# Editing an antibody against a Eubacterium helix-turn-helix protein

The target was a helix-turn-helix domain-containing protein from Eubacterium, possibly just one domain of it: MKKINFEIRKEIEELSRKGISQKKMAEILNLNQSTISRELKKCNPYDADKAEKLSVKDKSKDELIISQVLLLRSQGMSLRRISDKLDVYYDAVKKIVENNIKGEVDGNKE

The starting binder was an antibody Fv, made of heavy-chain and light-chain variable domains: VH: EVQLQQSGPELVKPGASVKISCKASGYTFTDYTMNWVKQSHGKSLEWIGNIYPPSDSTSYNQKFKGKATLTVDKSSTTAYMELRSLTSEDSAVYYCTRKNMKKNYLGYWGQGTTLTVSS VL: DIVMTQSHKFMSTSVGDRVSITCKASQDIGDDLAWYQQKPGQSPKLLIYSASTRYTGVPDRFTGSGSGTDFTFTISSVQAEDLAVYYCQQLDDLPWTFGGGTKLEIK

Predicted structure:
Amino acid sequence: MKKINFEIRKEIEELSRKGISQKKMAEILNLNQSTISRELKKCNPYDADKAEKLSVKDKSKDELIISQVLLLRSQGMSLRRISDKLDVYYDAVKKIVENNIKGEVDGNKE
Amino acid sequence: EVQLQQSGPELVKPGASVKISCKASGYTFTDYTMNWVKQSHGKSLEWIGNIYPPSDSTSYNQKFKGKATLTVDKSSTTAYMELRSLTSEDSAVYYCTRKNMKKNYLGYWGQGTTLTVSS
Amino acid sequence: DIVMTQSHKFMSTSVGDRVSITCKASQDIGDDLAWYQQKPGQSPKLLIYSASTRYTGVPDRFTGSGSGTDFTFTISSVQAEDLAVYYCQQLDDLPWTFGGGTKLEIK
Repeated sequence: MKKINFEIRKEIEELSRKGISQKKMAEILNLNQSTISRELKKCNPYDADKAEKLSVKDKSKDELIISQVLLLRSQGMSLRRISDKLDVYYDAVKKIVENNIKGEVDGNKE
Repeated sequence: EVQLQQSGPELVKPGASVKISCKASGYTFTDYTMNWVKQSHGKSLEWIGNIYPPSDSTSYNQKFKGKATLTVDKSSTTAYMELRSLTSEDSAVYYCTRKNMKKNYLGYWGQGTTLTVSS
Repeated sequence: DIVMTQSHKFMSTSVGDRVSITCKASQDIGDDLAWYQQKPGQSPKLLIYSASTRYTGVPDRFTGSGSGTDFTFTISSVQAEDLAVYYCQQLDDLPWTFGGGTKLEIK
């Protein structure tokens, strides 16, 4: 999937203000229409500065969530309790722990 | 092979302090929390607290705050529990136990340290 | 604190019998429950974690079941060496707490 940079967001903003359809935006920018659709849903009316800020906020939120999960897990809290406390999907908490907490399950000899 | 070797039995007078050690071997010491459990004669097991060696972060059962202090020495892969202001209520067997971090269980236990507080 | 209750302090059985030990939590703990065996003069030994998963090296006759608040530990065919005290423990929320223990006695 191609990542949308700020320059592309400014082009989407300009085309959106001109009333260009999502299909035409995708053609002009050489992107999938689904990529345009998801981007336009970030704010209405579409604003490139707002969309860029939301993208950064989302990444920062993920990093903060990862840090919080790992702290709570190091204290011994269960995955389900962490999920409830942070309002994060259980499978996401589980993946964070599996990918970032060292140490193996005992008897790891399948 | 994972091993947790605790210091020997202690006979102490009321009001004293004691420091029980738990030498860990056979695994990466900094990957797991070390936990401490009290077992009084004829009574069940009580979780005292834990320590996470990378950060020295501790969690205590409220019942043992002010009584127990948990520390680690990463260079010697040894965990310590200090018990202060000892009374006869502190007479028990104390275990160190390593918690699995990816699953919730206490899989490895030290042999226990018997503490007797006697006047 | 989450209270873990084992309603029977003692249970008598015979070699070859099926025995079940119960454990109740004062609130929903999901499946974050472990079972330990402790023989006289020994440290606790983990048998079951996550309510029903057998720890490495634990014989098939030991099983665990339940979720939420009601849990059962079962020995399908008791052996003489199973004479011990059995403890449940919740690991859902701090402070982690143990049941009072159930001492299994052989007739």

The site lay toward the target's C-terminal end. It included the helical residues L71, R73 to Q75, R80, R81, V97 and E98, along with the loop stretches G76 to S78 and I101 to G107. Residues are numbered sequentially along each chain, not by an antibody scheme.

All structures and binding outcomes here were computed, and none was measured. Each variant was made from the best design so far and compared with it. The starting design had no reliable modelled position on the target.

## Light-chain D92Q

With light-chain D92Q, in CDR-L3, predicted binding was weaker. The edit replaced a negative carboxylate with a longer, neutral amide. Neither version settled convincingly on the target, so no contact could account for the loss. D92 stayed.

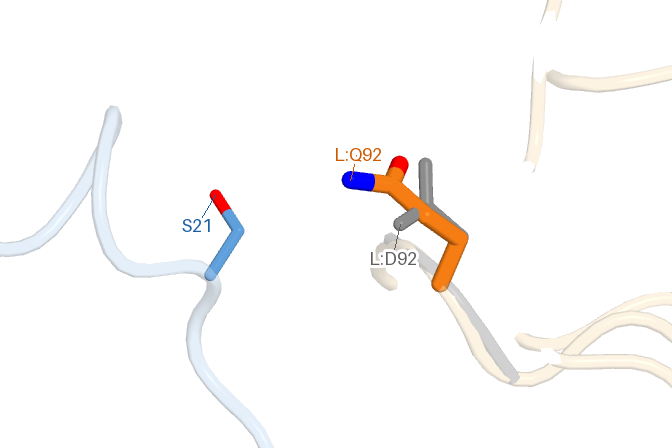
Light-chain D92Q near target S21, with the old binder laid onto the new pose, the old side chain in gray, the new one in orange and target residues in blue. Only one of the repeated predictions is pictured each time, with dashes for its possible hydrogen bonds; the text goes by what most predictions agree on, which may be fewer bonds.

## Light-chain L94R

Light-chain L94R, in the same loop, was expected to be a weaker binder. A hydrophobic side chain became long and positively charged, but the placement remained too uncertain to say what either one touched. The leucine was kept.

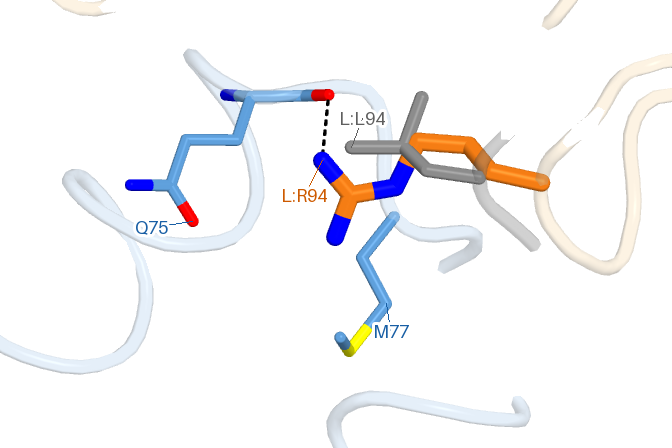
Light-chain L94R with target Q75 and M77.

## Heavy-chain K102T

The modelled interaction got weaker with heavy-chain K102T, in CDR-H3. Threonine is short, polar and uncharged, and it lacks lysine's reach. With no dependable pose before or after, the cause was unclear, and the edit was dropped.

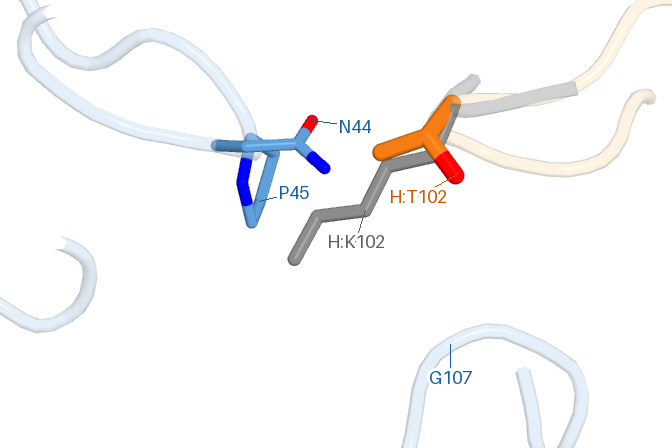
Heavy-chain K102T with target N44, P45 and G107, the old binder laid onto the new pose.

## Heavy-chain K102V

Heavy-chain K102V was less likely to bind, by the model. Valine resembles threonine in shape but is nonpolar, so neither kind of short, branched side chain stood in for lysine. Again there were no trustworthy contacts to interpret, and the starting design remained the best so far.

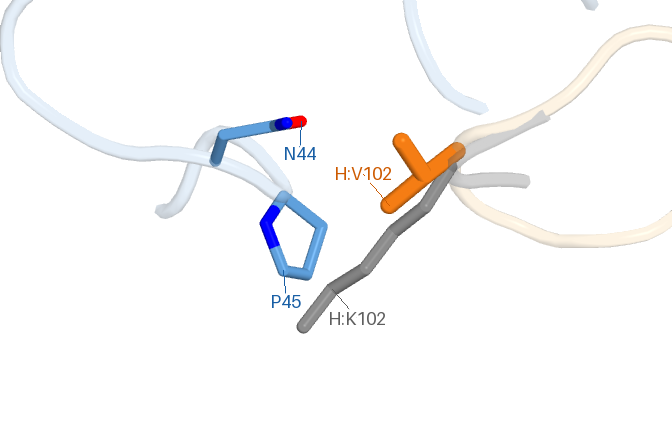
Heavy-chain K102V with target N44 and P45, the old binder laid onto the new pose.

## Heavy-chain S59Y

With heavy-chain S59Y, in CDR-H2, predicted binding was far stronger. The antibody now took up a credible pose, in which the new tyrosine rested against target Q75. An aromatic ring offers a glutamine side chain a broad surface that serine cannot, and this may have helped fix the antibody in place. The variant became the best design so far.

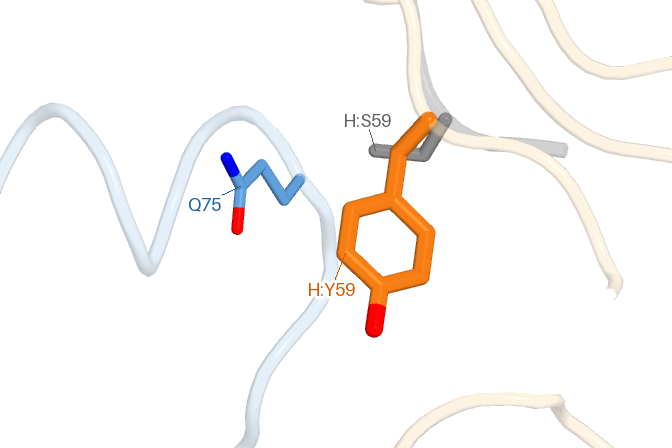
Heavy-chain S59Y with target Q75.

## Heavy-chain M101H

Heavy-chain M101H, in CDR-H3, was expected to be a much weaker binder. The methionine had lain against target S74 and I101 while its backbone hydrogen-bonded to target R73. Histidine touched target I101 and K102 instead, giving up both S74 and the backbone bond. Next door, heavy-chain N100 lost a hydrogen bond to target D106.

A flexible, nonpolar side chain probably fitted this spot in a way that a rigid, polar ring could not. M101 was retained.

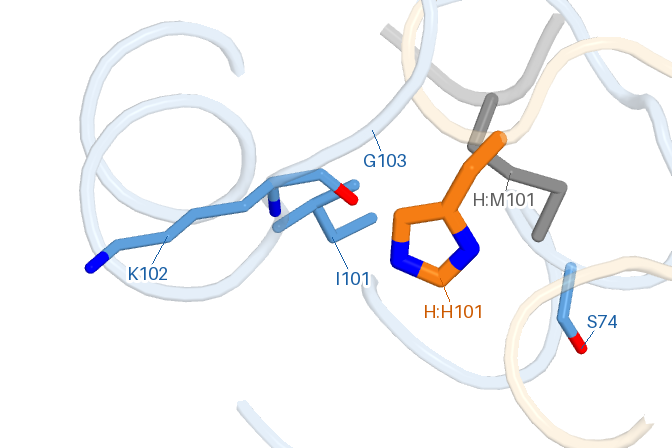
Heavy-chain M101H with target S74, I101, K102 and G103.

## Heavy-chain N50E

The modelled interaction became far weaker with heavy-chain N50E, in CDR-H2. The asparagine had formed a hydrogen bond with the backbone of target Q75, and with glutamate the whole pose became unreliable. An amide can donate a hydrogen bond to a backbone carbonyl, whereas a carboxylate cannot. Extra length and a poorly accommodated charge may also have hurt. The edit was discarded.

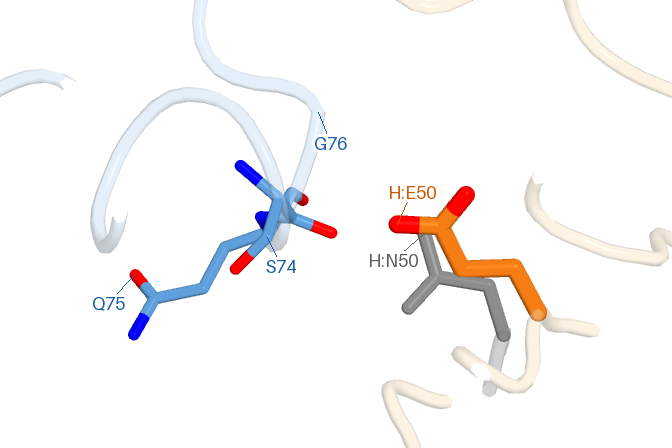
Heavy-chain N50E with target S74, Q75 and G76.

## Heavy-chain Y108R

Heavy-chain Y108R, at the end of CDR-H3, was less likely to bind, by the model. The tyrosine had packed against target D106, and arginine formed a salt bridge with it instead.

Other contacts shifted too. Heavy-chain T33 traded its hydrogen bond to the backbone of target S74 for packing, while heavy-chain N50 gained a bond to that backbone. Heavy-chain D31 reached target G103, and heavy-chain K99 lost its hold on target R73 and G76. The new charge pair apparently did not make up for the lost ring and the rearrangement, so Y108 stayed.

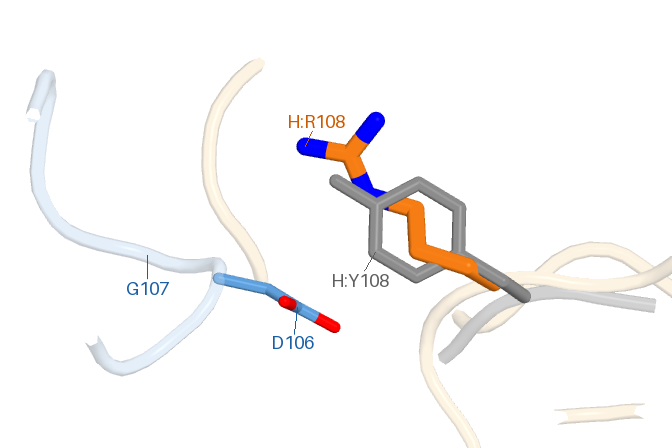
Heavy-chain Y108R with target D106 and G107.

## Heavy-chain K99L

With heavy-chain K99L, in CDR-H3, predicted binding was stronger. The lysine had hydrogen-bonded to the backbone of target R73 and packed against target G76, but it also put a positive charge close to that arginine. Leucine only grazed target R73, S74 and G76. Heavy-chain T33 gained packing on target S74 and heavy-chain K102 on target G103, while light-chain L94 lost touch with target G76.

Since leucine made so little contact itself, relief of charge repulsion was the likeliest explanation. The edit joined S59Y in the best design so far.

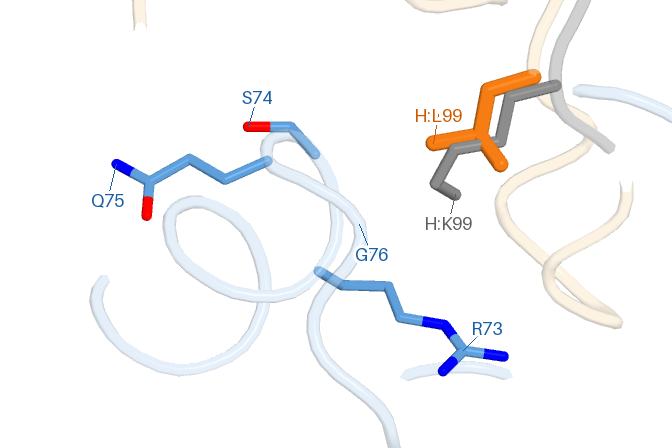
Heavy-chain K99L with target R73, S74, Q75 and G76.

## Heavy-chain K102A

Heavy-chain K102A was expected to be a weaker binder. Alanine preserved the backbone hydrogen bond to target R73 but lost the lysine's packing against target I101 and G103. Light-chain T56 gained a hydrogen bond to the backbone of target D106, which evidently did not compensate. Lysine's long hydrocarbon stem seemed to be part of its value here, and it was kept.

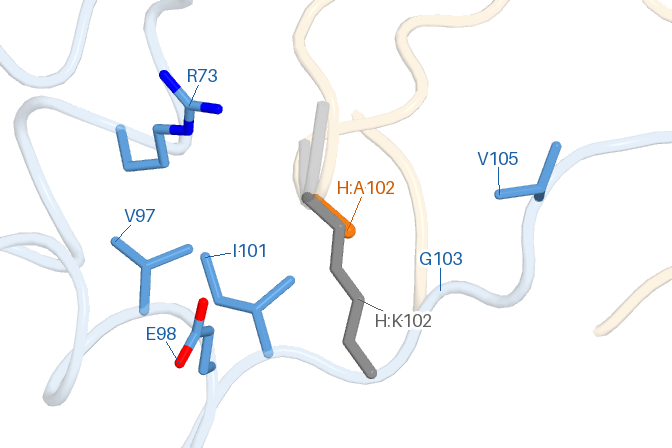
Heavy-chain K102A with target R73, V97, E98, I101, G103 and V105.

## Light-chain Q27Y

Light-chain Q27Y, in CDR-L1, left predicted binding about the same. The glutamine had only brushed target R81, and tyrosine found no consistent partner. At the rim of the interface, there seemed to be little for a ring to cover. The edit was not carried forward.

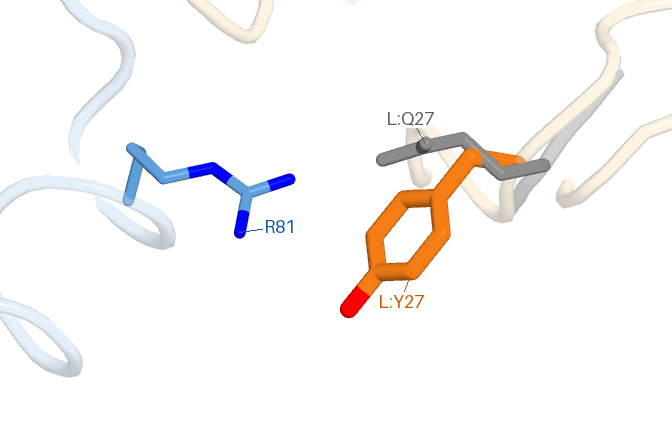
Light-chain Q27Y with target R81.

## Heavy-chain K102P

The modelled interaction got much weaker with heavy-chain K102P. Like lysine, proline made a backbone hydrogen bond to target R73 and packed against target I101 and G103. The losses came elsewhere: heavy-chain R98 lost its salt bridge with target D106, heavy-chain Y32 its hydrogen bond to the backbone of target E104, and heavy-chain T33 its packing on target S74.

Proline restricts the backbone, so it may have reshaped CDR-H3 and displaced its neighbours. Local packing alone was not enough, and the lysine stayed.

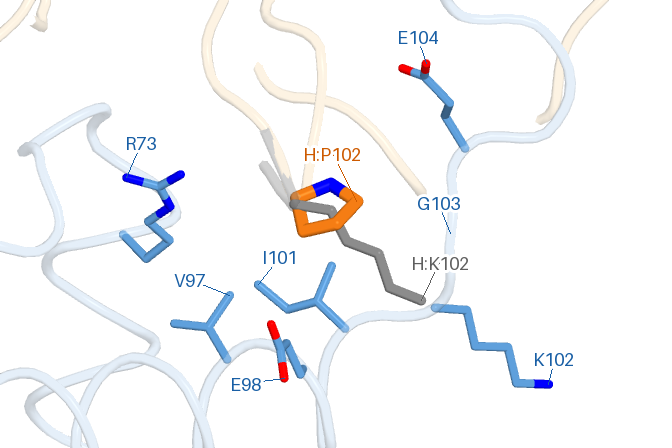
Heavy-chain K102P with target R73, V97, E98, I101, K102, G103 and E104.

## Light-chain Y55F

Light-chain Y55F, in CDR-L2, was about as likely to bind as the best design so far, by the model. Removing the hydroxyl cost a hydrogen bond to target D106, though the ring still packed there. Heavy-chain Y108 picked up a hydrogen bond to the same aspartate, which may have offset the loss. Y55 was retained.

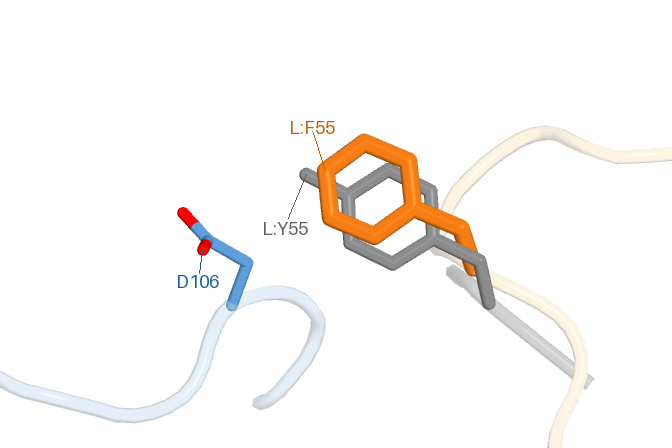
Light-chain Y55F with target D106.

## Heavy-chain S57K

With heavy-chain S57K, in CDR-H2, the modelled interaction was essentially unchanged. Serine and lysine each made only glancing contact with target L71, a nonpolar residue that offered the added charge no partner. The serine stayed.

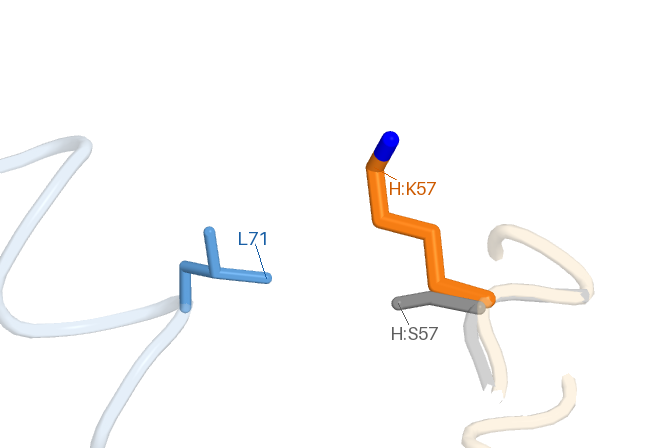
Heavy-chain S57K with target L71.

## Light-chain Q27E

Predicted binding held roughly steady with light-chain Q27E. Glutamate turned a faint contact with target R81 into a salt bridge. Exposed charge pairs often add little because water competes for both partners, which could explain the result. The edit was not adopted.

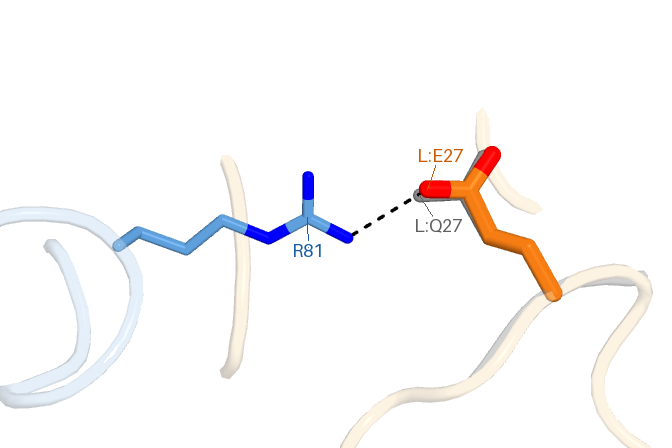
Light-chain Q27E with target R81.

## What this target wants from a binder

The best design overall carried heavy-chain S59Y and K99L: VH: EVQLQQSGPELVKPGASVKISCKASGYTFTDYTMNWVKQSHGKSLEWIGNIYPPSDSTYYNQKFKGKATLTVDKSSTTAYMELRSLTSEDSAVYYCTRLNMKKNYLGYWGQGTTLTVSS VL: DIVMTQSHKFMSTSVGDRVSITCKASQDIGDDLAWYQQKPGQSPKLLIYSASTRYTGVPDRFTGSGSGTDFTFTISSVQAEDLAVYYCQQLDDLPWTFGGGTKLEIK

It was expected to be a far stronger binder than the starting design, although its modelled interface was only moderately certain.

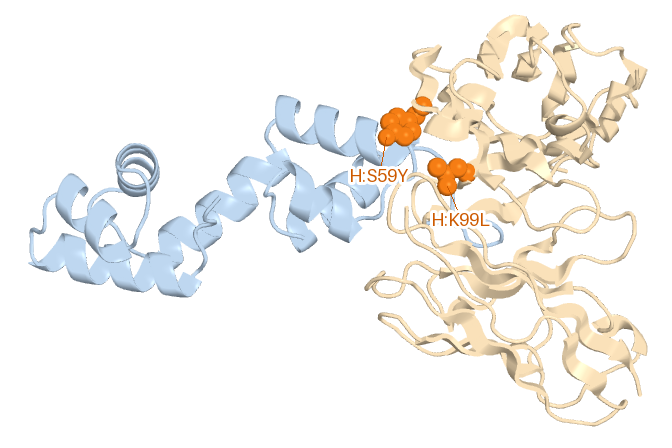
The final complex, with the target in pale blue, the binder in pale orange and the side chains that differ from the start as orange spheres.

Around target R73 to G76, the predictions favor close packing and hydrogen bonds to the backbone. That means an aromatic ring at heavy-chain 59 against Q75, a neutral amide at heavy-chain 50, and an uncharged residue such as leucine at heavy-chain 99. Heavy-chain T33 and N104 and light-chain W96 also bonded to this stretch of backbone, though they were never edited.

Along target I101 to G107, the predictions favor long, flexible side chains: methionine at heavy-chain 101 and lysine at heavy-chain 102. Target D106 was met by a salt bridge from heavy-chain R98 and by the rings of heavy-chain Y105 and Y108 and light-chain Y55, whose hydroxyl appeared dispensable.

Target R80 and R81 paired with acidic residues, light-chain D92 reaching both and light-chain D28 reaching R80. Light-chain L94 lay against target Q75. Both D92 and L94 fared better than their replacements, but were tested only before a reliable pose existed.

The predictions argue against a positive charge beside target R73, glutamate at heavy-chain 50, histidine at heavy-chain 101, and short side chains or proline at heavy-chain 102. They also give little reason to chase salt bridges for their own sake: the one at heavy-chain 108 came with weaker predicted binding, and edits at the rim, at light-chain 27 and heavy-chain 57, made no clear difference.